# Mutations in a minibinder against a DUF4176 domain-containing protein

The target was a DUF4176 domain-containing protein from unclassified Sarcina.

Target sequence: MKYDRLLPIGSVIRIRGGKDLLMIMGCNQVNLQTRQLFDYSGVLYPTGYTDDHHVYIFDHDDIEAVYAVGYLDEESRAFQQEAVMENKKLRTGAMTVDELLGTGRSFDR

Starting binder sequence: VRPLLPEDEDAVAFVMRNPAGVHALNGRRDARGRAVLEMVRLRSREQLRAFVAAADAGDPSAFFRSLQ

Here is the predicted structure of the unmutated complex.
């Protein structure tokens, strides 16, 4: 699957105007002060998370180039499908950020 | 594109999704001004609500302190 909406966790990308590569580590990021939704969080490729705390927040439209698409096994494919659906709902207004914060799907146990 | 904790901010709180679940993220600065990230996987709806409430009260680190 290409990068139509959300790239999988582990994808390696370059943002507009940047020379460094990022590894995607999370998606559907919500800033709790502004309630603003961002598509991704990422860390520097190939270093990853370090003491320097270079974690970056960005949207799909900020991506200029894709160098690798993250590996999807059975479990991560299910997550990816759900994440794409949630992102679409949030972006079209079918779901609000406050509703997302209240759903707690990973808490069903 | 922006860093999780921009240079002109002292703290920021996020909720993030990945295959492991839902995570609380808090970027803050230590006594020397260096960026520090606190991160934990949220284990319950109550924990999520507590983190959101702490962030709304202006002290998301209080949530992390309560876990100790």
């Amino acid at each position: 699957m290409k990068y139509d909406r959300l790239l999988p966790i582990g994808s390696v990308i370059r943002i507009r105007g940047g020379k460094d590569l990022l590894m995607i580590m999370g998606c559907n990021q919500v800033n709790l002060q502004t309630r603003q939704l961002f598509d991704y969080s990422g860390v520097l490729y190939p270093t990853g998370y370090t003491d320097d705390h270079h974690v970056y927040i960005f949207d799909h439209d900020d991506i200029e180039a894709v160098y690798a698409v993250g590996y999807l096994d059975e479990e991560s494919r299910a997550f990816q499908q759900e994440a794409v659906m949630e992102n679409k709902k949030l972006r079209t207004g079918a779901m609000t950020v406050d509703e997302l914060l209240g759903t707690g799907r990973s808490f069903d146990r | 594109v922006r860093p999780l904790l921009p240079e002109d901010e002292d703290a920021v709180a996020f909720v993030m999704r990945n295959p492991a679940g839902v995570h609380a993220l808090n970027g803050r600065r230590d006594a020397r001004g260096r960026a520090v990230l606190e991160m934990v996987r949220l284990r319950s709806r109550e924990q999520l609500r507590a983190f959101v409430a702490a962030a709304d009260a202006g002290d998301p680190s209080a949530f992390f302190r309560s876990l100790q």

All structures and binding outcomes were predicted by computer, not measured.

## Design 1: F to M at position 14, A to L at position 35, D to Y at position 56

In predicted binding, these mutations were neither a gain nor a loss against the starting binder, which remained the parent sequence. On the binder's first strand, M14 kept all of F14's partners, including target F38 and I57. Binder L35 traded a backbone hydrogen bond to target H53 for packing, while Y56 replaced a salt bridge to target R35 with packing and hydrogen bonds.

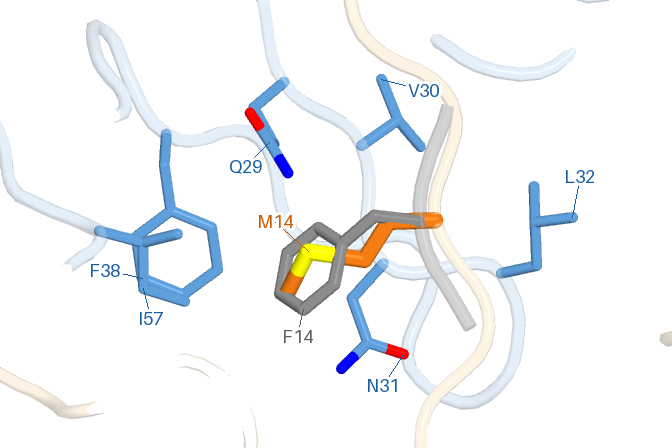
F to M at position 14 (old side chain gray, new orange), with target Q29, V30, F38 and I57 in blue. Only one of the repeated predictions is pictured each time, with dashes for its possible hydrogen bonds; a bond that most other predictions lack is treated as absent in the text.

## Design 2: R to F at position 45

The F45 variant was predicted to associate about as readily as the parent sequence and was not kept. This binder helix position exchanged a hydrogen bond to the target T103 backbone for packing against G102, T103, G104 and F107, apparently an even trade.

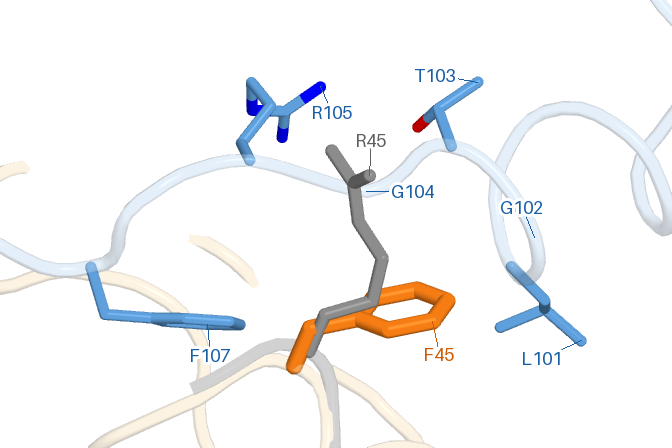
R to F at position 45, with target G102, T103, G104 and F107.

## Design 3: P to R at position 3, A to L at position 13, F to K at position 14

These mutations were predicted to be strongly affinity-reducing and were discarded. The binder could not be placed reliably. Its F14 had rested against target V30, F38 and I57, where a charged lysine may have been costly, although that mutation was not tested alone.

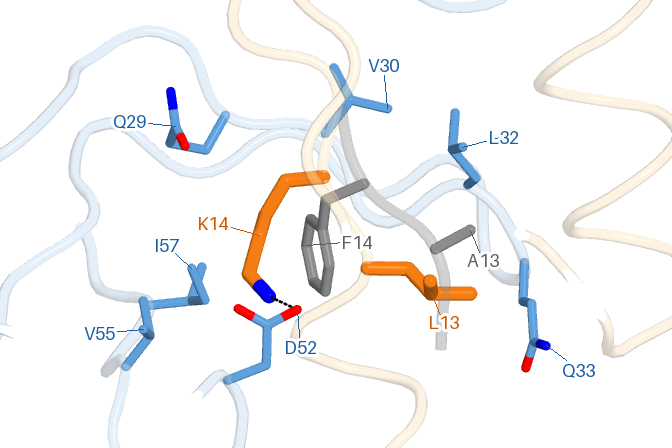
F to K at position 14 and A to L at position 13, with target V30, L32 and I57.

## Design 4: V to I at position 12, R to L at position 43, A to L at position 55

In modelled binding, this set was a large step backward, and the parent sequence stayed. No dependable bound arrangement emerged. Binder V12 and R43 had only grazed the target, whereas the helix residue A55 had lain against target L32, possibly leaving little room for leucine.

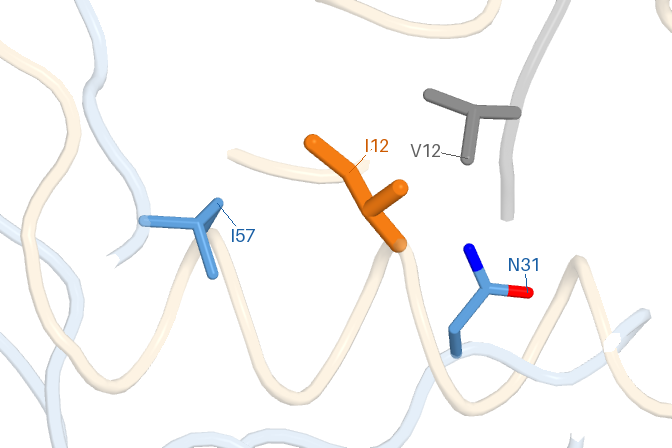
V to I at position 12, overlaid on the parent's pose, with target N31 and I57.

## Design 5: A to Q at position 11

The Q11 variant was predicted to associate more readily and became the parent sequence. This binder loop position only brushed target Q33 before and after, and binder L42 lost its contact with target F107. The contacts did not explain the gain.

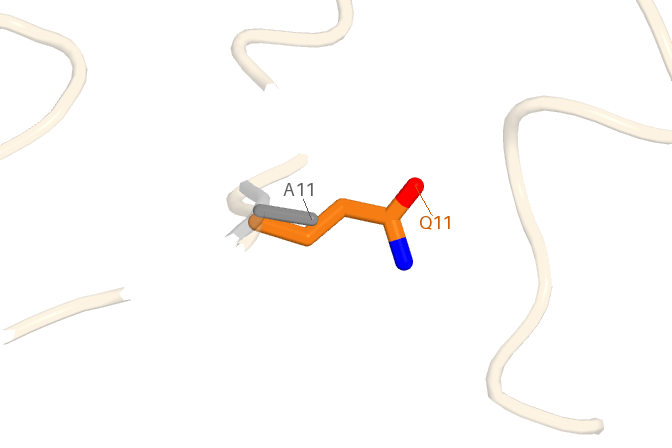
A to Q at position 11, with no target residue near enough to draw.

## Design 6: R to Y at position 2, Q to H at position 11, P to I at position 19

The combination was computed to be sharply affinity-reducing and was dropped. The binder shifted, and none of the new loop residues held a stable contact. Gone were the backbone pairing of binder R2 with target I57 and the packing of binder P19 against target I9 and F79.

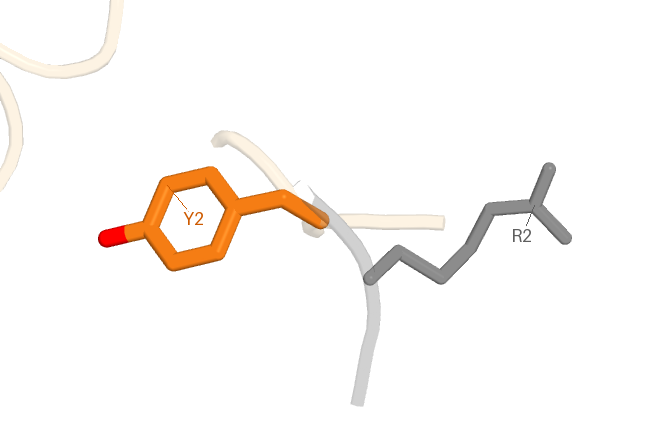
R to Y at position 2, with the old binder overlaid on the new pose and no target residue nearby.

## Design 7: V to T at position 12, V to P at position 22, R to Q at position 45

In predicted binding, these mutations improved on the parent sequence, and all were carried forward. Binder P22, on the second strand, and Q45 both settled against target F107, whereas their predecessors had lacked stable contacts in the parent. Binder T12 stayed peripheral. Covering the aromatic ring may have helped, but no single mutation could be credited.

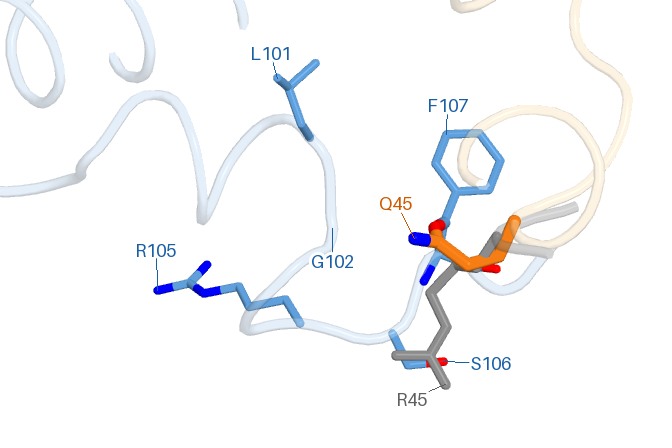
R to Q at position 45, with target L101, G102 and F107.

## Design 8: R to H at position 2, A to M at position 13, P to S at position 19

This variant was expected to associate less readily than the parent sequence and was set aside. Binder H2 and M13 preserved their backbone pairing, but M13 leaned on target Q33 instead of L32. Binder S19 kept target F79 but lost I9, as did binder N18, so reduced hydrophobic burial was a plausible cause.

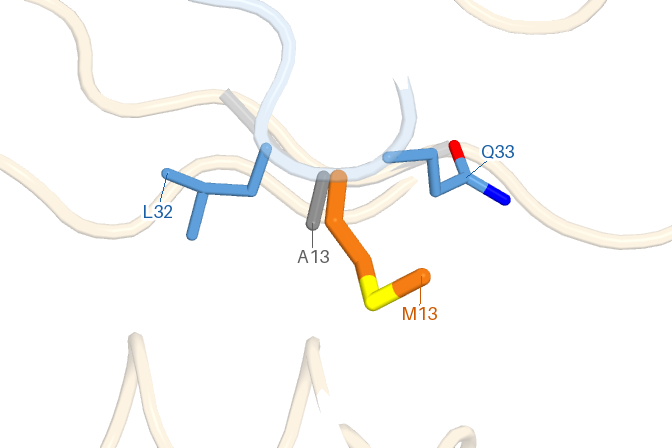
A to M at position 13, with target L32 and Q33.

## Design 9: F to L at position 14, L to V at position 37, L to M at position 48

These mutations were predicted to be affinity-neutral and were not adopted. Binder L14 kept target I57 and reached Q29, but lost V30, N31 and F38. Binder V37 added a backbone hydrogen bond to target H53, and M48 retained target L101 and F107. Gains and losses may have cancelled.

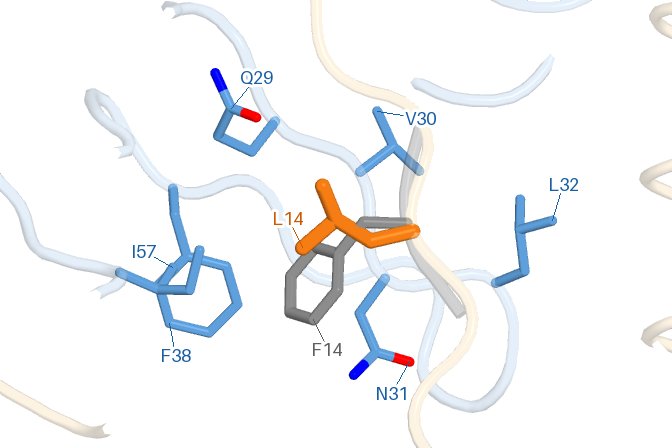
F to L at position 14, with target Q29, V30, F38 and I57.

## Design 10: L to I at position 4, A to Q at position 13, V to P at position 52

Computed binding fell far below that of the parent sequence, which was retained. Binder I4, Q13 and P52 kept the earlier contacts, but farther along the helix A55 lost target L32 and D56 lost its salt bridge to target R35. Proline, which lacks a backbone amide hydrogen, may have distorted that helix.

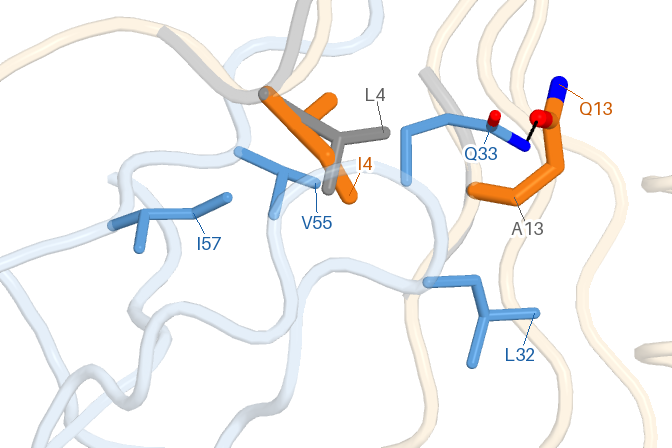
A to Q at position 13 and L to I at position 4, with target L32, Q33, V55 and I57.

## Design 11: R to Y at position 17, N to T at position 18, Q to R at position 45

This variant was predicted to associate more readily and became the parent sequence. Binder Y17 kept the backbone bond to target C27 and the packing against L100, and added N28. Binder T18 still met target I9, while R45 gave up F107. The tyrosine may have contributed, as may new packing of binder R2 and L37 against target F38, I57 and V55.

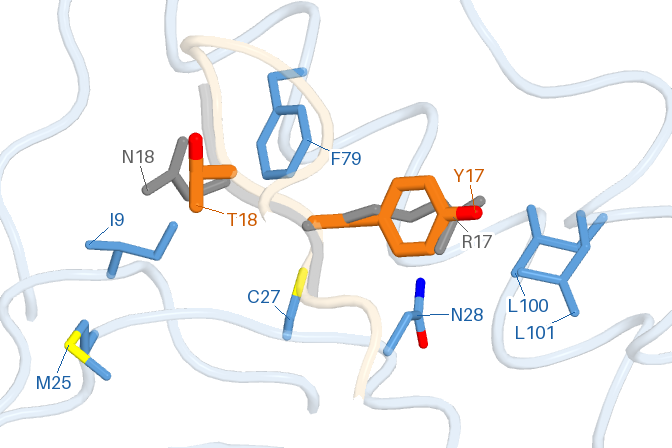
R to Y at position 17 and N to T at position 18, with target I9, C27, N28 and L100.

## Design 12: M to A at position 16

This mutation was predicted to be strongly affinity-reducing and was rejected. On the binder's first strand, M16 had nestled against target M25, G26 and Q29, whereas alanine scarcely reached the surface. Binder R2, L37 and M39 also lost contacts, suggesting that the long hydrophobic side chain anchored a wider area.

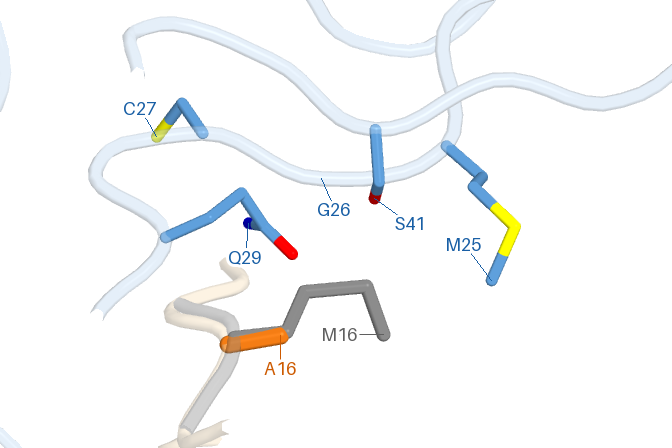
M to A at position 16, with target M25, G26, C27 and Q29.

## Design 13: Y to F at position 17, M to F at position 39, S to H at position 44

In predicted binding, these mutations were a major setback and were not kept. Binder F17 reproduced the tyrosine's contacts, and H44 merely grazed target F107. On the binder's third strand, F39 lost methionine's contact with target M25, a possible cause that could not be separated from the other mutations.

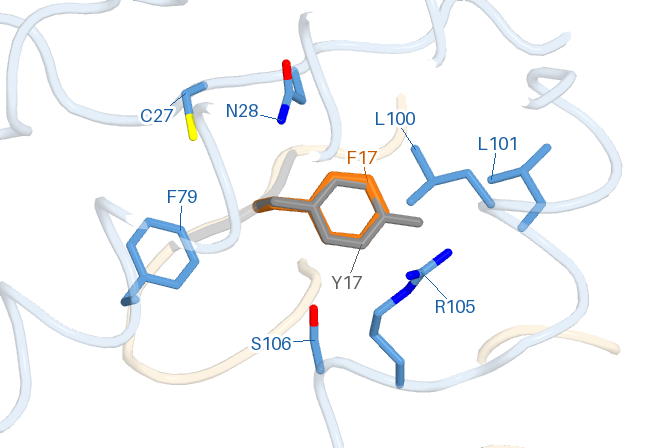
Y to F at position 17, with target C27, N28, F79 and L100.

## Design 14: L to R at position 42

The R42 variant was modelled as associating far less readily than the parent sequence and was discarded. It had no reliable placement. Because this binder loop leucine had made no stable target contact in the parent, the charge may instead have disturbed the binder's own fold.

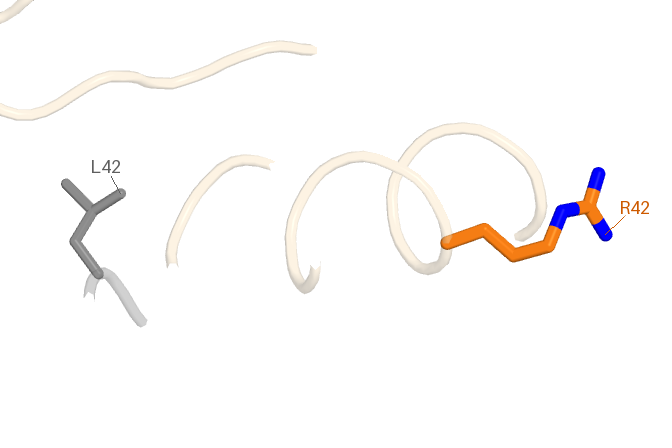
L to R at position 42, overlaid on the parent's pose, with no target residue nearby.

## Design 15: F to Y at position 14, R to K at position 45, D to S at position 56

The set was computed to be affinity-neutral, leaving the parent sequence unchanged. Binder Y14 kept most of phenylalanine's partners, and K45 remained marginal. Binder S56 gave up the salt bridge to target R35, which therefore appeared dispensable here.

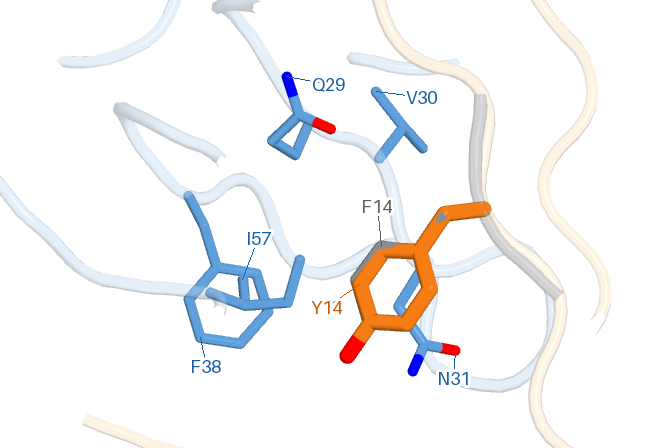
F to Y at position 14, with target V30, N31, F38 and I57.

## Design 16: T to Y at position 18, R to N at position 43, R to Y at position 49

In expected binding, these mutations were a large step backward and were dropped. Binder Y18 left target I9 for C27, N28, E82 and A83, Y49 reached target G102, and N43 stayed unengaged. Meanwhile, binder M16 lost target M25 and binder L37 lost target V55, so the added bulk may have unseated more valuable contacts.

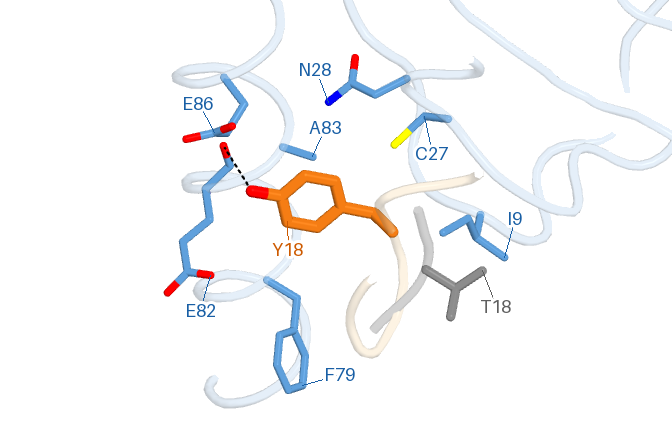
T to Y at position 18, with target I9, C27, N28, E82 and A83.

## Design 17: A to K at position 20

The K20 variant was predicted to associate about as readily as the parent sequence and was not adopted. This previously unengaged binder loop position formed a salt bridge with target E75. The cost of stripping water from both charges may have offset their attraction.

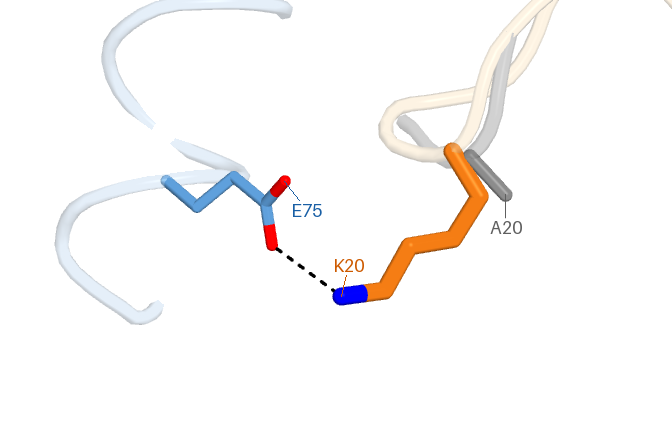
A to K at position 20, with target E75.

## Design 18: P to F at position 19, G to L at position 21, A to V at position 55

These mutations were predicted to be strongly affinity-reducing and were rejected. No trustworthy complex formed. Binder P19 had fitted against target I9 and F79, and A55 against target L32, while G21 had no stable contact. Larger side chains may have crowded those sites or strained the binder's loop.

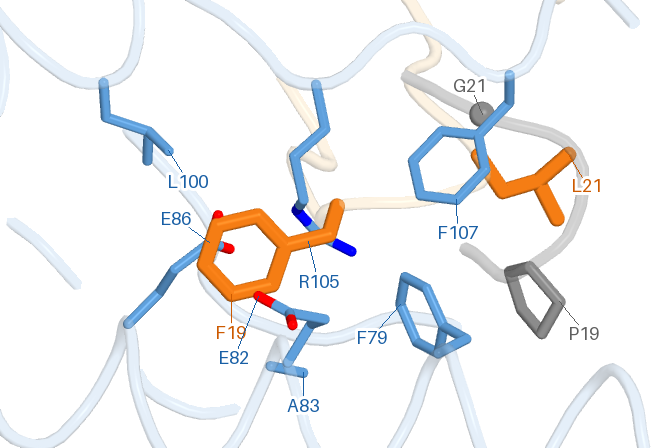
P to F at position 19 and G to L at position 21, overlaid on the parent's pose, with target F79, E82, L100 and F107.

## What the predictions favored

Design 11 was the best overall, with a confidently modelled interface and far better predicted binding than the start. It carried A to Q at position 11, V to T at position 12, R to Y at position 17, N to T at position 18 and V to P at position 22, with position 45 restored to R.

Final binder sequence: VRPLLPEDEDQTAFVMYTPAGPHALNGRRDARGRAVLEMVRLRSREQLRAFVAAADAGDPSAFFRSLQ

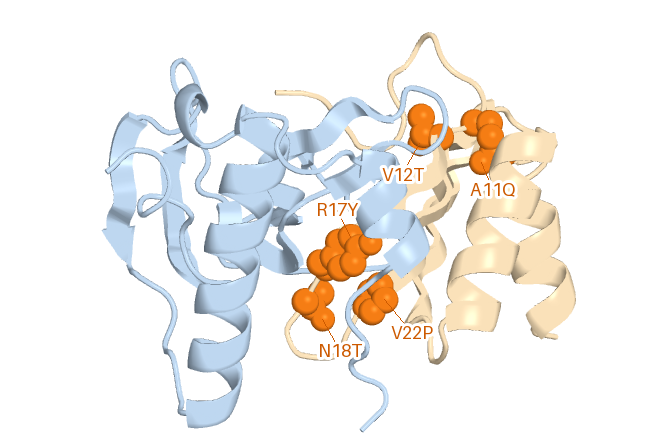
The final complex, with the target pale blue, the binder pale orange and side chains differing from the start as orange spheres.

The predictions favored backbone pairing reinforced by hydrophobic packing. Binder positions 2 and 4 paired with target I57 and V55, and positions 13, 15 and 17 with target L32, V30 and C27. The clearest side-chain need was the long, nonpolar M16 against target M25. Binder position 14 accepted F, M, L or Y in the combinations tried.

Around this core, the favored binder placed Y17 against target N28 and L100, compact T18 and P19 against target I9, P22 against target F107, and flexible M39 against target M25. Its helix covered target L101 with L48, and target L32 with the nonpolar F51, V52 and A55. Salt bridges from binder positions 20 and 56 appeared to matter little.

The predictions disfavored cutting binder M16 back to alanine or replacing L42 with arginine. Less certainly, because these mutations came in groups, they also disfavored a charge at position 14, proline within the helix, and bulkier residues at positions 18, 19, 21 and 55.